Engineer: The site includes the target's very last residue, a phenylalanine. The target is a putative archaeal 3-methyladenine DNA glycosylase: MILDKKFYERETVTVAKELIGKTLTRKFKGKKLSGIITETEAYRGKDDLASHAATKMTDRNKVMFGPVGMSYVYFTYGMYFMLNVVAKSKRQNAGAVLIRGIFPQEGIKTMIRNRGISDLSKITNGPAKITMAMDISMKENNIDVTKNSIIYISDGIPIKKIKKSPRIGISKAMEKKWNFSINPKDYF

The starting minibinder has 68 residues: SLYERLQSQSSFSDESLRRIKKIYEFAEANFKDVPDDDDGISKEEIFRLYLKYVFSLAGDEKVLRALQ

Backbone model:
Amino acid sequence: MILDKKFYERETVTVAKELIGKTLTRKFKGKKLSGIITETEAYRGKDDLASHAATKMTDRNKVMFGPVGMSYVYFTYGMYFMLNVVAKSKRQNAGAVLIRGIFPQEGIKTMIRNRGISDLSKITNGPAKITMAMDISMKENNIDVTKNSIIYISDGIPIKKIKKSPRIGISKAMEKKWNFSINPKDYF
Amino acid sequence: SLYERLQSQSSFSDESLRRIKKIYEFAEANFKDVPDDDDGISKEEIFRLYLKYVFSLAGDEKVLRALQ
Repeated sequence: MILDKKFYERETVTVAKELIGKTLTRKFKGKKLSGIITETEAYRGKDDLASHAATKMTDRNKVMFGPVGMSYVYFTYGMYFMLNVVAKSKRQNAGAVLIRGIFPQEGIKTMIRNRGISDLSKITNGPAKITMAMDISMKENNIDVTKNSIIYISDGIPIKKIKKSPRIGISKAMEKKWNFSINPKDYF
Repeated sequence: SLYERLQSQSSFSDESLRRIKKIYEFAEANFKDVPDDDDGISKEEIFRLYLKYVFSLAGDEKVLRALQ
């Protein structure tokens, strides 16, 4: 069952935790690529100095302030695309969940080809690796992931316990434990 | 097949045999449309890659060596 808008219209950190174990699906040229989400990070608005939305709305980050359940894809100087989903309660001005890891599922052959490696431990264990494996770029920005279209998130596997840690690659708000993960060993 | 060979290994623990079965069932359910005669990667090779991933995390040297 595809997750609906009410799932994403909740506090960003809560959604980040609950996306662990859900299935991320990418439909691409008649192919279905999927994976179980194993790592996420939460980014909030003005109360989160590590967020794109910490200061003000820009053309880049305006998706974070808009409707929940929309993809937010951005390009970084490292030649990378980062896939987020907008998630915030009605009391938040902005919020998004970054997808940092998946356990690969459907479309393994395509993901190996897109990544140029066959080591499954390395094909989707990072946010840029996921977007490369699943052919996600700016064309997939601002997509409604609550609809059965080119990107969506649906039910997956039950999760008992998640690991909480500081977010990776940030220099501000490092005291917040808003990185969430599971070890695939415990579930596969 | 690779699966049958691994399931017949008397030296593997019950836990390792159960995990191999779980991975096989996961792969079978999710990789059913991979062509066997493709000049790319076969279903058996995908299963082998999956085992290598999971058992490297577990540190199970017996299973890893049996994959060679």

How do they meet?

Analyst: All structures and changes in binding here are computational predictions, not measurements. The binder's second and third helices cover that terminal Phe188, nearby Phe103, and a patch including the target's Ile108, Ile112 and Leu120. A binder loop reaches the target's Lys109.

Engineer: What does Val54Ile do in the binder's third helix?

Analyst: Predicted affinity is higher. Valine touches the target's Phe103 and Phe188; isoleucine keeps both and reaches Pro184 and Lys185. Its extra carbon probably fills spare room between them. This design becomes the parent sequence.

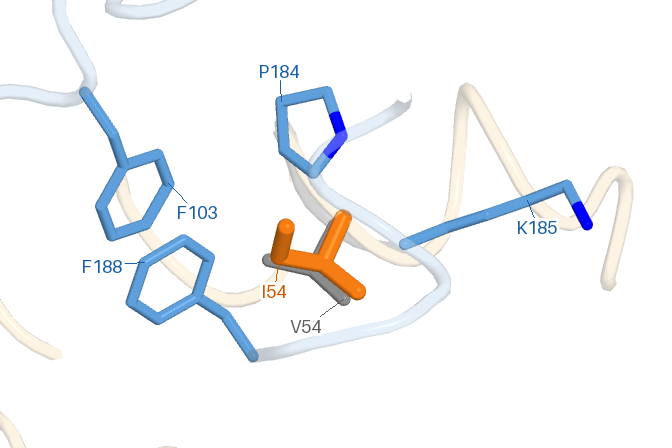
Val54Ile beside the target's Phe103, Pro184, Lys185 and Phe188, with the old side chain gray, the new one orange and target residues blue. In every panel, a dashed line is a polar contact in that particular model; only those that persist from model to model count as bonds in the text.

Engineer: And Arg19Tyr, in the second helix?

Analyst: It is expected to be a much weaker binder. Arginine hydrogen-bonds to the backbone of the target's Lys185, which a rigid tyrosine may be unable to do. The variant has no reliable predicted placement, and the parent sequence stays.

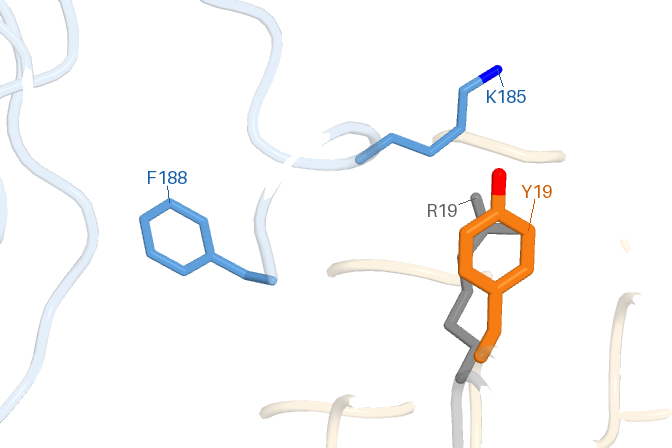
Arg19Tyr with the target's Lys185 and Phe188.

Engineer: How does Ile54Trp+Leu57Thr fare?

Analyst: Predicted affinity is far lower. Both original residues lie against the target's Pro184 and Lys185, and the new complex is too uncertain to describe. Tryptophan may overcrowd the space isoleucine fills, while threonine offers less nonpolar surface than leucine, but their effects cannot be separated.

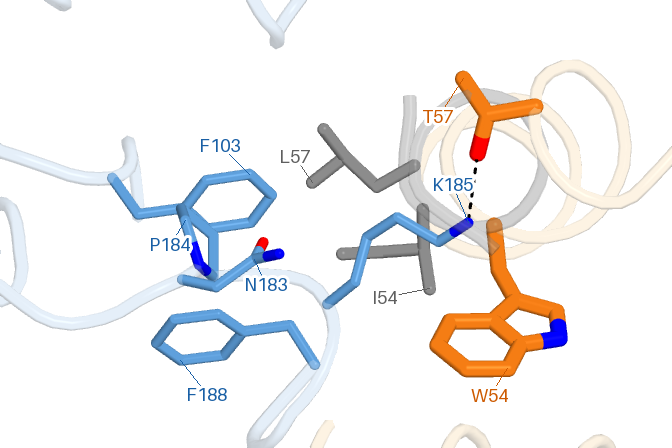
Ile54Trp+Leu57Thr near the target's Phe103, Pro184, Lys185 and Phe188.

Engineer: What about Leu49Lys, in the third helix?

Analyst: Expect a far weaker binder. Leucine rests against Ser118 and Leu120 in a target loop, whereas the lysine design finds no convincing fit. Burying a charge beside Leu120 is plausibly costly.

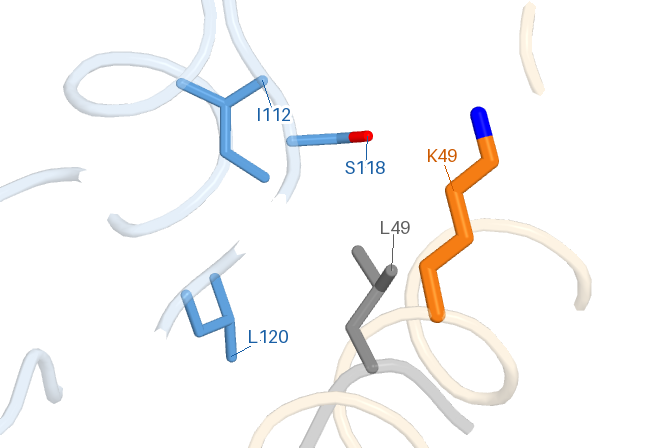
Leu49Lys, overlaid on the parent sequence's pose, with the target's Ile112, Ser118 and Leu120.

Engineer: What happens with Leu57Glu?

Analyst: Predicted affinity is about the same. Glutamate trades leucine's contacts with the target's Pro184 and Lys185 for a hydrogen bond to Asn183, and the binder's Arg19 gains contact with Phe188. Gains and losses seem to cancel, so the parent sequence keeps leucine.

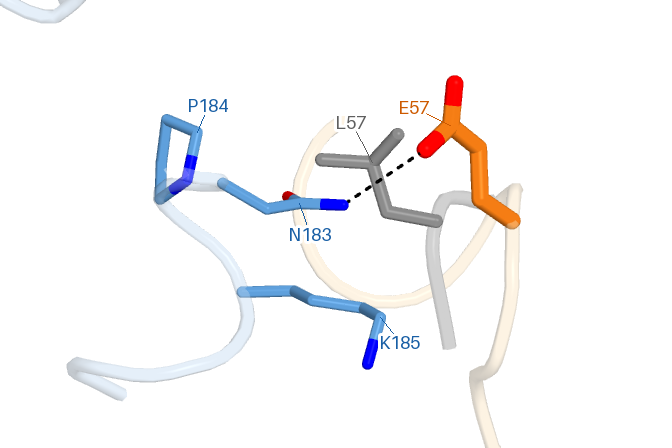
Leu57Glu beside the target's Asn183, Pro184 and Lys185.

Engineer: And Phe26Leu, in the second helix?

Analyst: That design is expected to be a much weaker binder. The ring spans the target's Phe103, Gln105 and Phe188, while leucine reaches only Phe103. The binder's Asn30 also loses its hydrogen bond to Gln105, and Ile54 its contact with Lys185. A broad aromatic face seems to hold this region together.

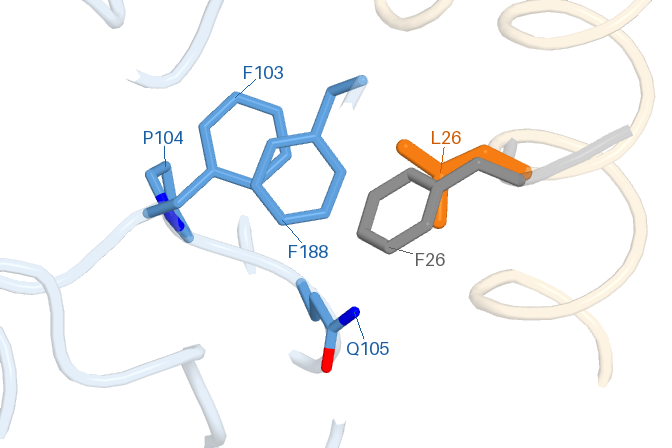
Phe26Leu with the target's Phe103, Gln105 and Phe188.

Engineer: What comes of Arg19Tyr+Pro35Glu?

Analyst: Predicted affinity is far lower, with no trustworthy arrangement of the chains. In the parent sequence, Arg19 bonds to the target's Lys185 backbone, and the backbone of Pro35, in the binder's loop, bonds to Lys109. Arg19Tyr alone does comparable damage, so this says little about glutamate.

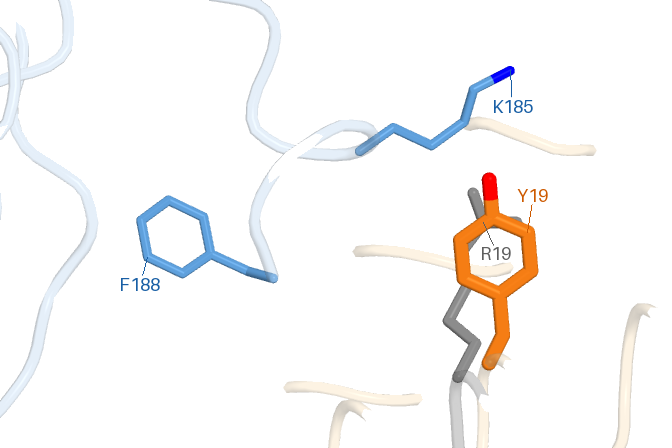
Arg19Tyr, from the paired design, with the target's Lys185 and Phe188.

Engineer: How about Tyr50Gln+Tyr53Val, in the third helix?

Analyst: The expected result is a far weaker binder. Both tyrosines cover the target's Phe103 and Leu120. Tyr50 also meets Ile108 and hydrogen-bonds to the Pro104 backbone, while Tyr53 touches Ser121. Removing both rings probably strips away too much buried surface. The variant's position is uncertain, and neither replacement can be singled out.

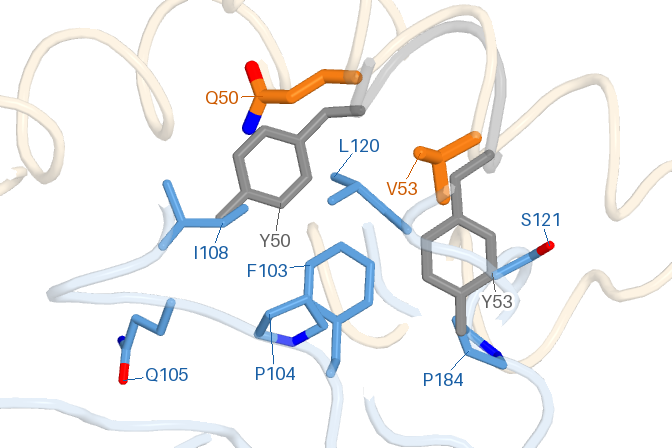
Tyr50Gln+Tyr53Val, overlaid on the parent sequence's pose, near the target's Phe103, Pro104, Ile108, Leu120 and Ser121.

Engineer: What does Ile41Met do in the loop?

Analyst: Predicted affinity is much lower. Isoleucine nestles against the target's Lys109 and Ile112, and its backbone hydrogen-bonds to Lys109. With methionine, no dependable complex emerges. Both are nonpolar, so the contacts hardly explain the size of the loss; perhaps the branched shape steadies the loop.

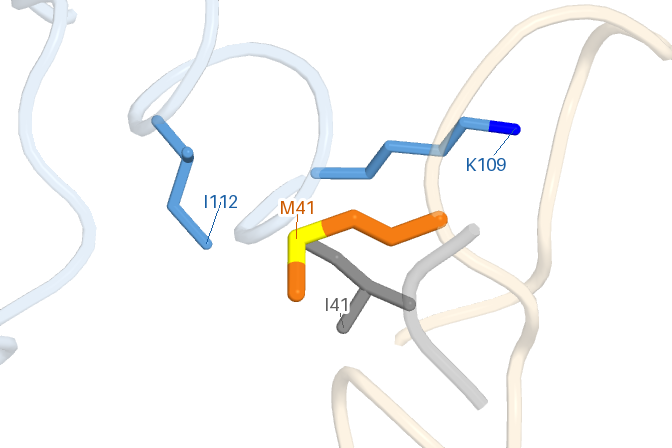
Ile41Met beside the target's Lys109 and Ile112.

Engineer: And Ile46Tyr, in the third helix?

Analyst: This is expected to be a far weaker binder, and it cannot be placed reliably. Isoleucine sits against Ile108 and Lys109 on a target helix, where a tyrosine ring is probably too bulky.

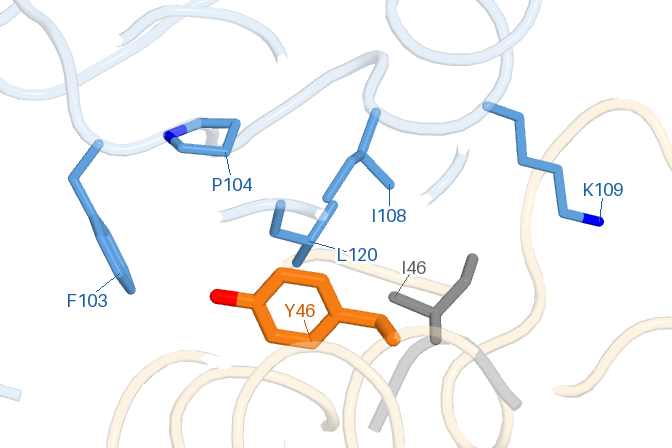
Ile46Tyr, overlaid on the parent sequence's pose, near the target's Phe103, Ile108 and Lys109.

Engineer: What about Lys22Arg+Leu57Gln?

Analyst: Predicted affinity is higher. In the second helix, Arg22 keeps lysine's contact with the target's Phe188 but moves its hydrogen bond from the Tyr187 backbone to that of Phe188. Gln57 gives up leucine's contact with Pro184, keeps Lys185 and bonds to Asn183. The binder's Arg19 also engages Phe188, and Phe26 reaches Ile36. Two arginines may suit the negatively charged chain end, though neither replacement can take the credit alone. Both enter the parent sequence.

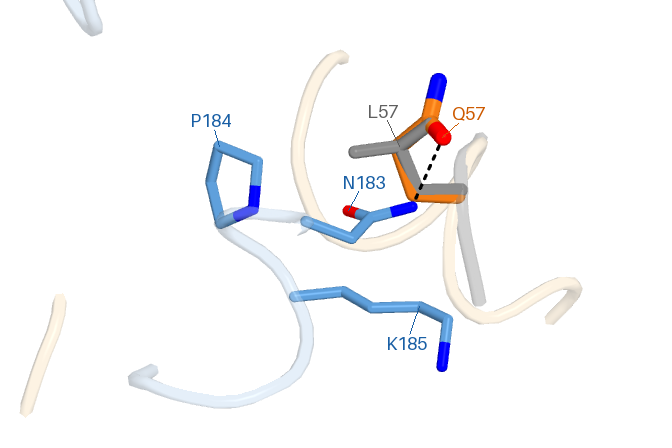
Leu57Gln, from the paired design, beside the target's Asn183, Pro184 and Lys185.

Engineer: How does Phe31Asn fare, in the second helix?

Analyst: It is expected to be a stronger binder. Phenylalanine leans on the target's Gln105 and Ile108, which asparagine only grazes. However, the binder's Asn30 gains contact with Glu106, and Tyr50 settles against Pro104 and bonds to the Gln105 backbone. Removing the ring may let these neighbors sit closer. The replacement is carried forward.

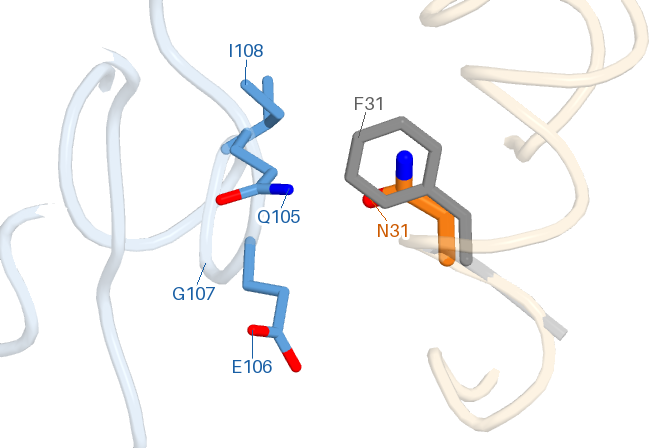
Phe31Asn near the target's Gln105, Glu106, Gly107 and Ile108.

Engineer: What happens with Arg19Val?

Analyst: Predicted affinity is far lower. Valine still touches the target's Phe188 but loses arginine's hydrogen bonds to the backbones of Lys185 and Phe188. Together with the tyrosine result, this suggests a need for a long, positively charged hydrogen-bond donor.

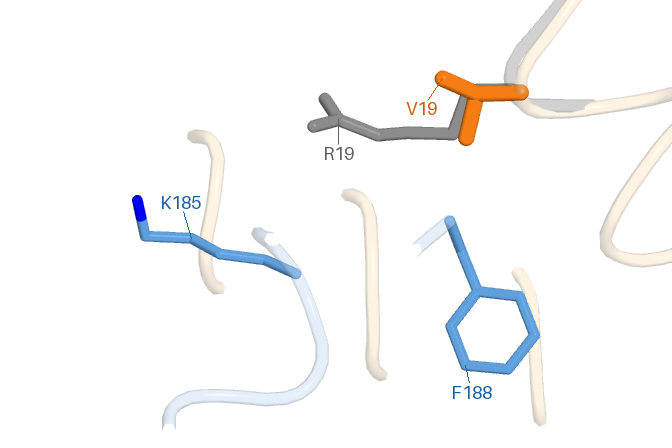
Arg19Val with the target's Lys185 and Phe188.

Engineer: And Tyr53Arg?

Analyst: A much weaker binder is expected. Arginine touches the same target residues as tyrosine, Phe103, Leu120 and Ser121, so the contacts alone do not explain it. A flexible, charged side chain may be a poor substitute for a ring on this mostly nonpolar surface.

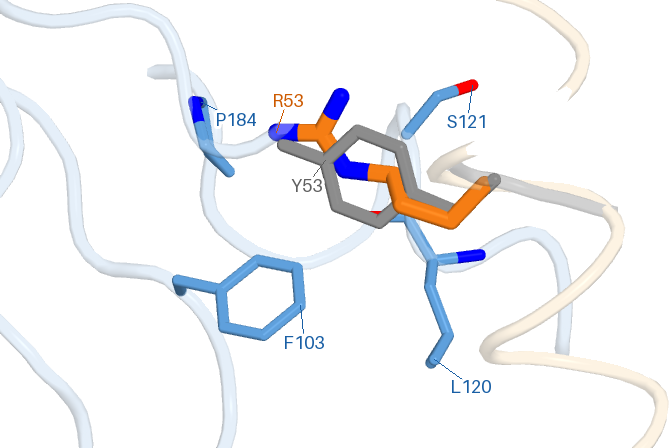
Tyr53Arg beside the target's Phe103, Leu120 and Ser121.

Engineer: What does Leu49Phe do?

Analyst: Predicted affinity is essentially unchanged. Phenylalanine keeps leucine's contacts with the target's Ser118 and Leu120 and adds Ile112. Given the lysine result, nonpolar character seems to matter more than exact size. Leucine stays.

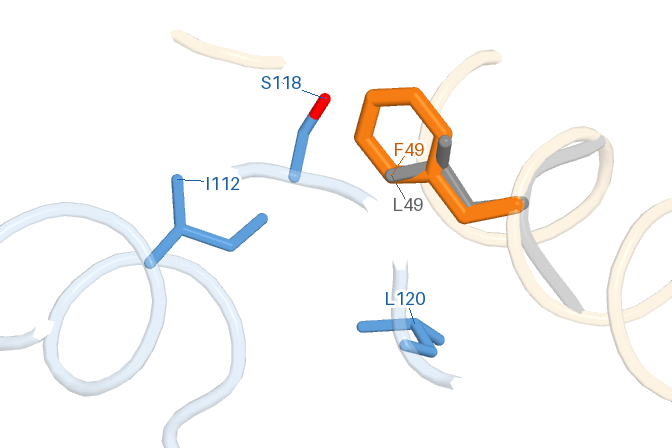
Leu49Phe with the target's Ile112, Ser118 and Leu120.

Engineer: And Pro35Ile?

Analyst: It is expected to bind about as well as the parent sequence. In that sequence, proline only brushes the target's Lys109, and isoleucine makes no lasting contact, so little seems to be at stake. Proline is retained.

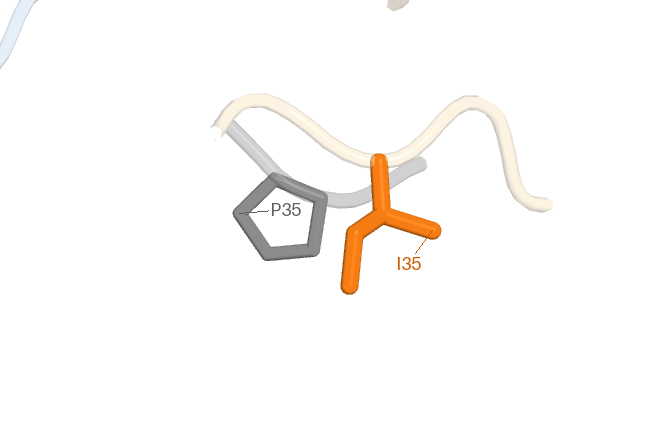
Pro35Ile, with no target residue close enough to be drawn.

Engineer: Which design comes out best overall?

Analyst: The one carrying Lys22Arg+Phe31Asn+Val54Ile+Leu57Gln. Its predicted affinity is far higher than the starting design's, and its interface is modelled with confidence.

Its sequence is: SLYERLQSQSSFSDESLRRIKRIYEFAEANNKDVPDDDDGISKEEIFRLYLKYIFSQAGDEKVLRALQ

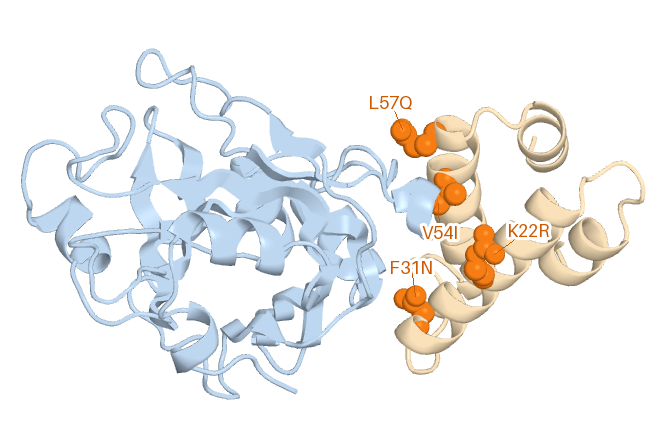
The whole final complex, with the target pale blue, the binder pale orange and side chains that differ from the start as orange spheres.

Engineer: So what does this target want from a binder?

Analyst: The predictions favor an aromatic core around the target's Phe103, made of the binder's Phe26, Tyr50 and Tyr53, with Ile54 filling the space toward Pro184 and Phe188. They favor isoleucine at binder positions 41 and 46, against the target helix bearing Ile108 and Ile112, and leucine or phenylalanine at 49, against Leu120.

Around that core, they favor Arg19 bonding to the backbone at the target's chain end, and a small asparagine at 31. Arg22 and Gln57 are supported as a pair, while position 35 appears tolerant.

They argue against losing Arg19, shrinking the core rings, putting positive charge at 49 or 53, using methionine at 41, and forcing a large ring into 46 or possibly 54.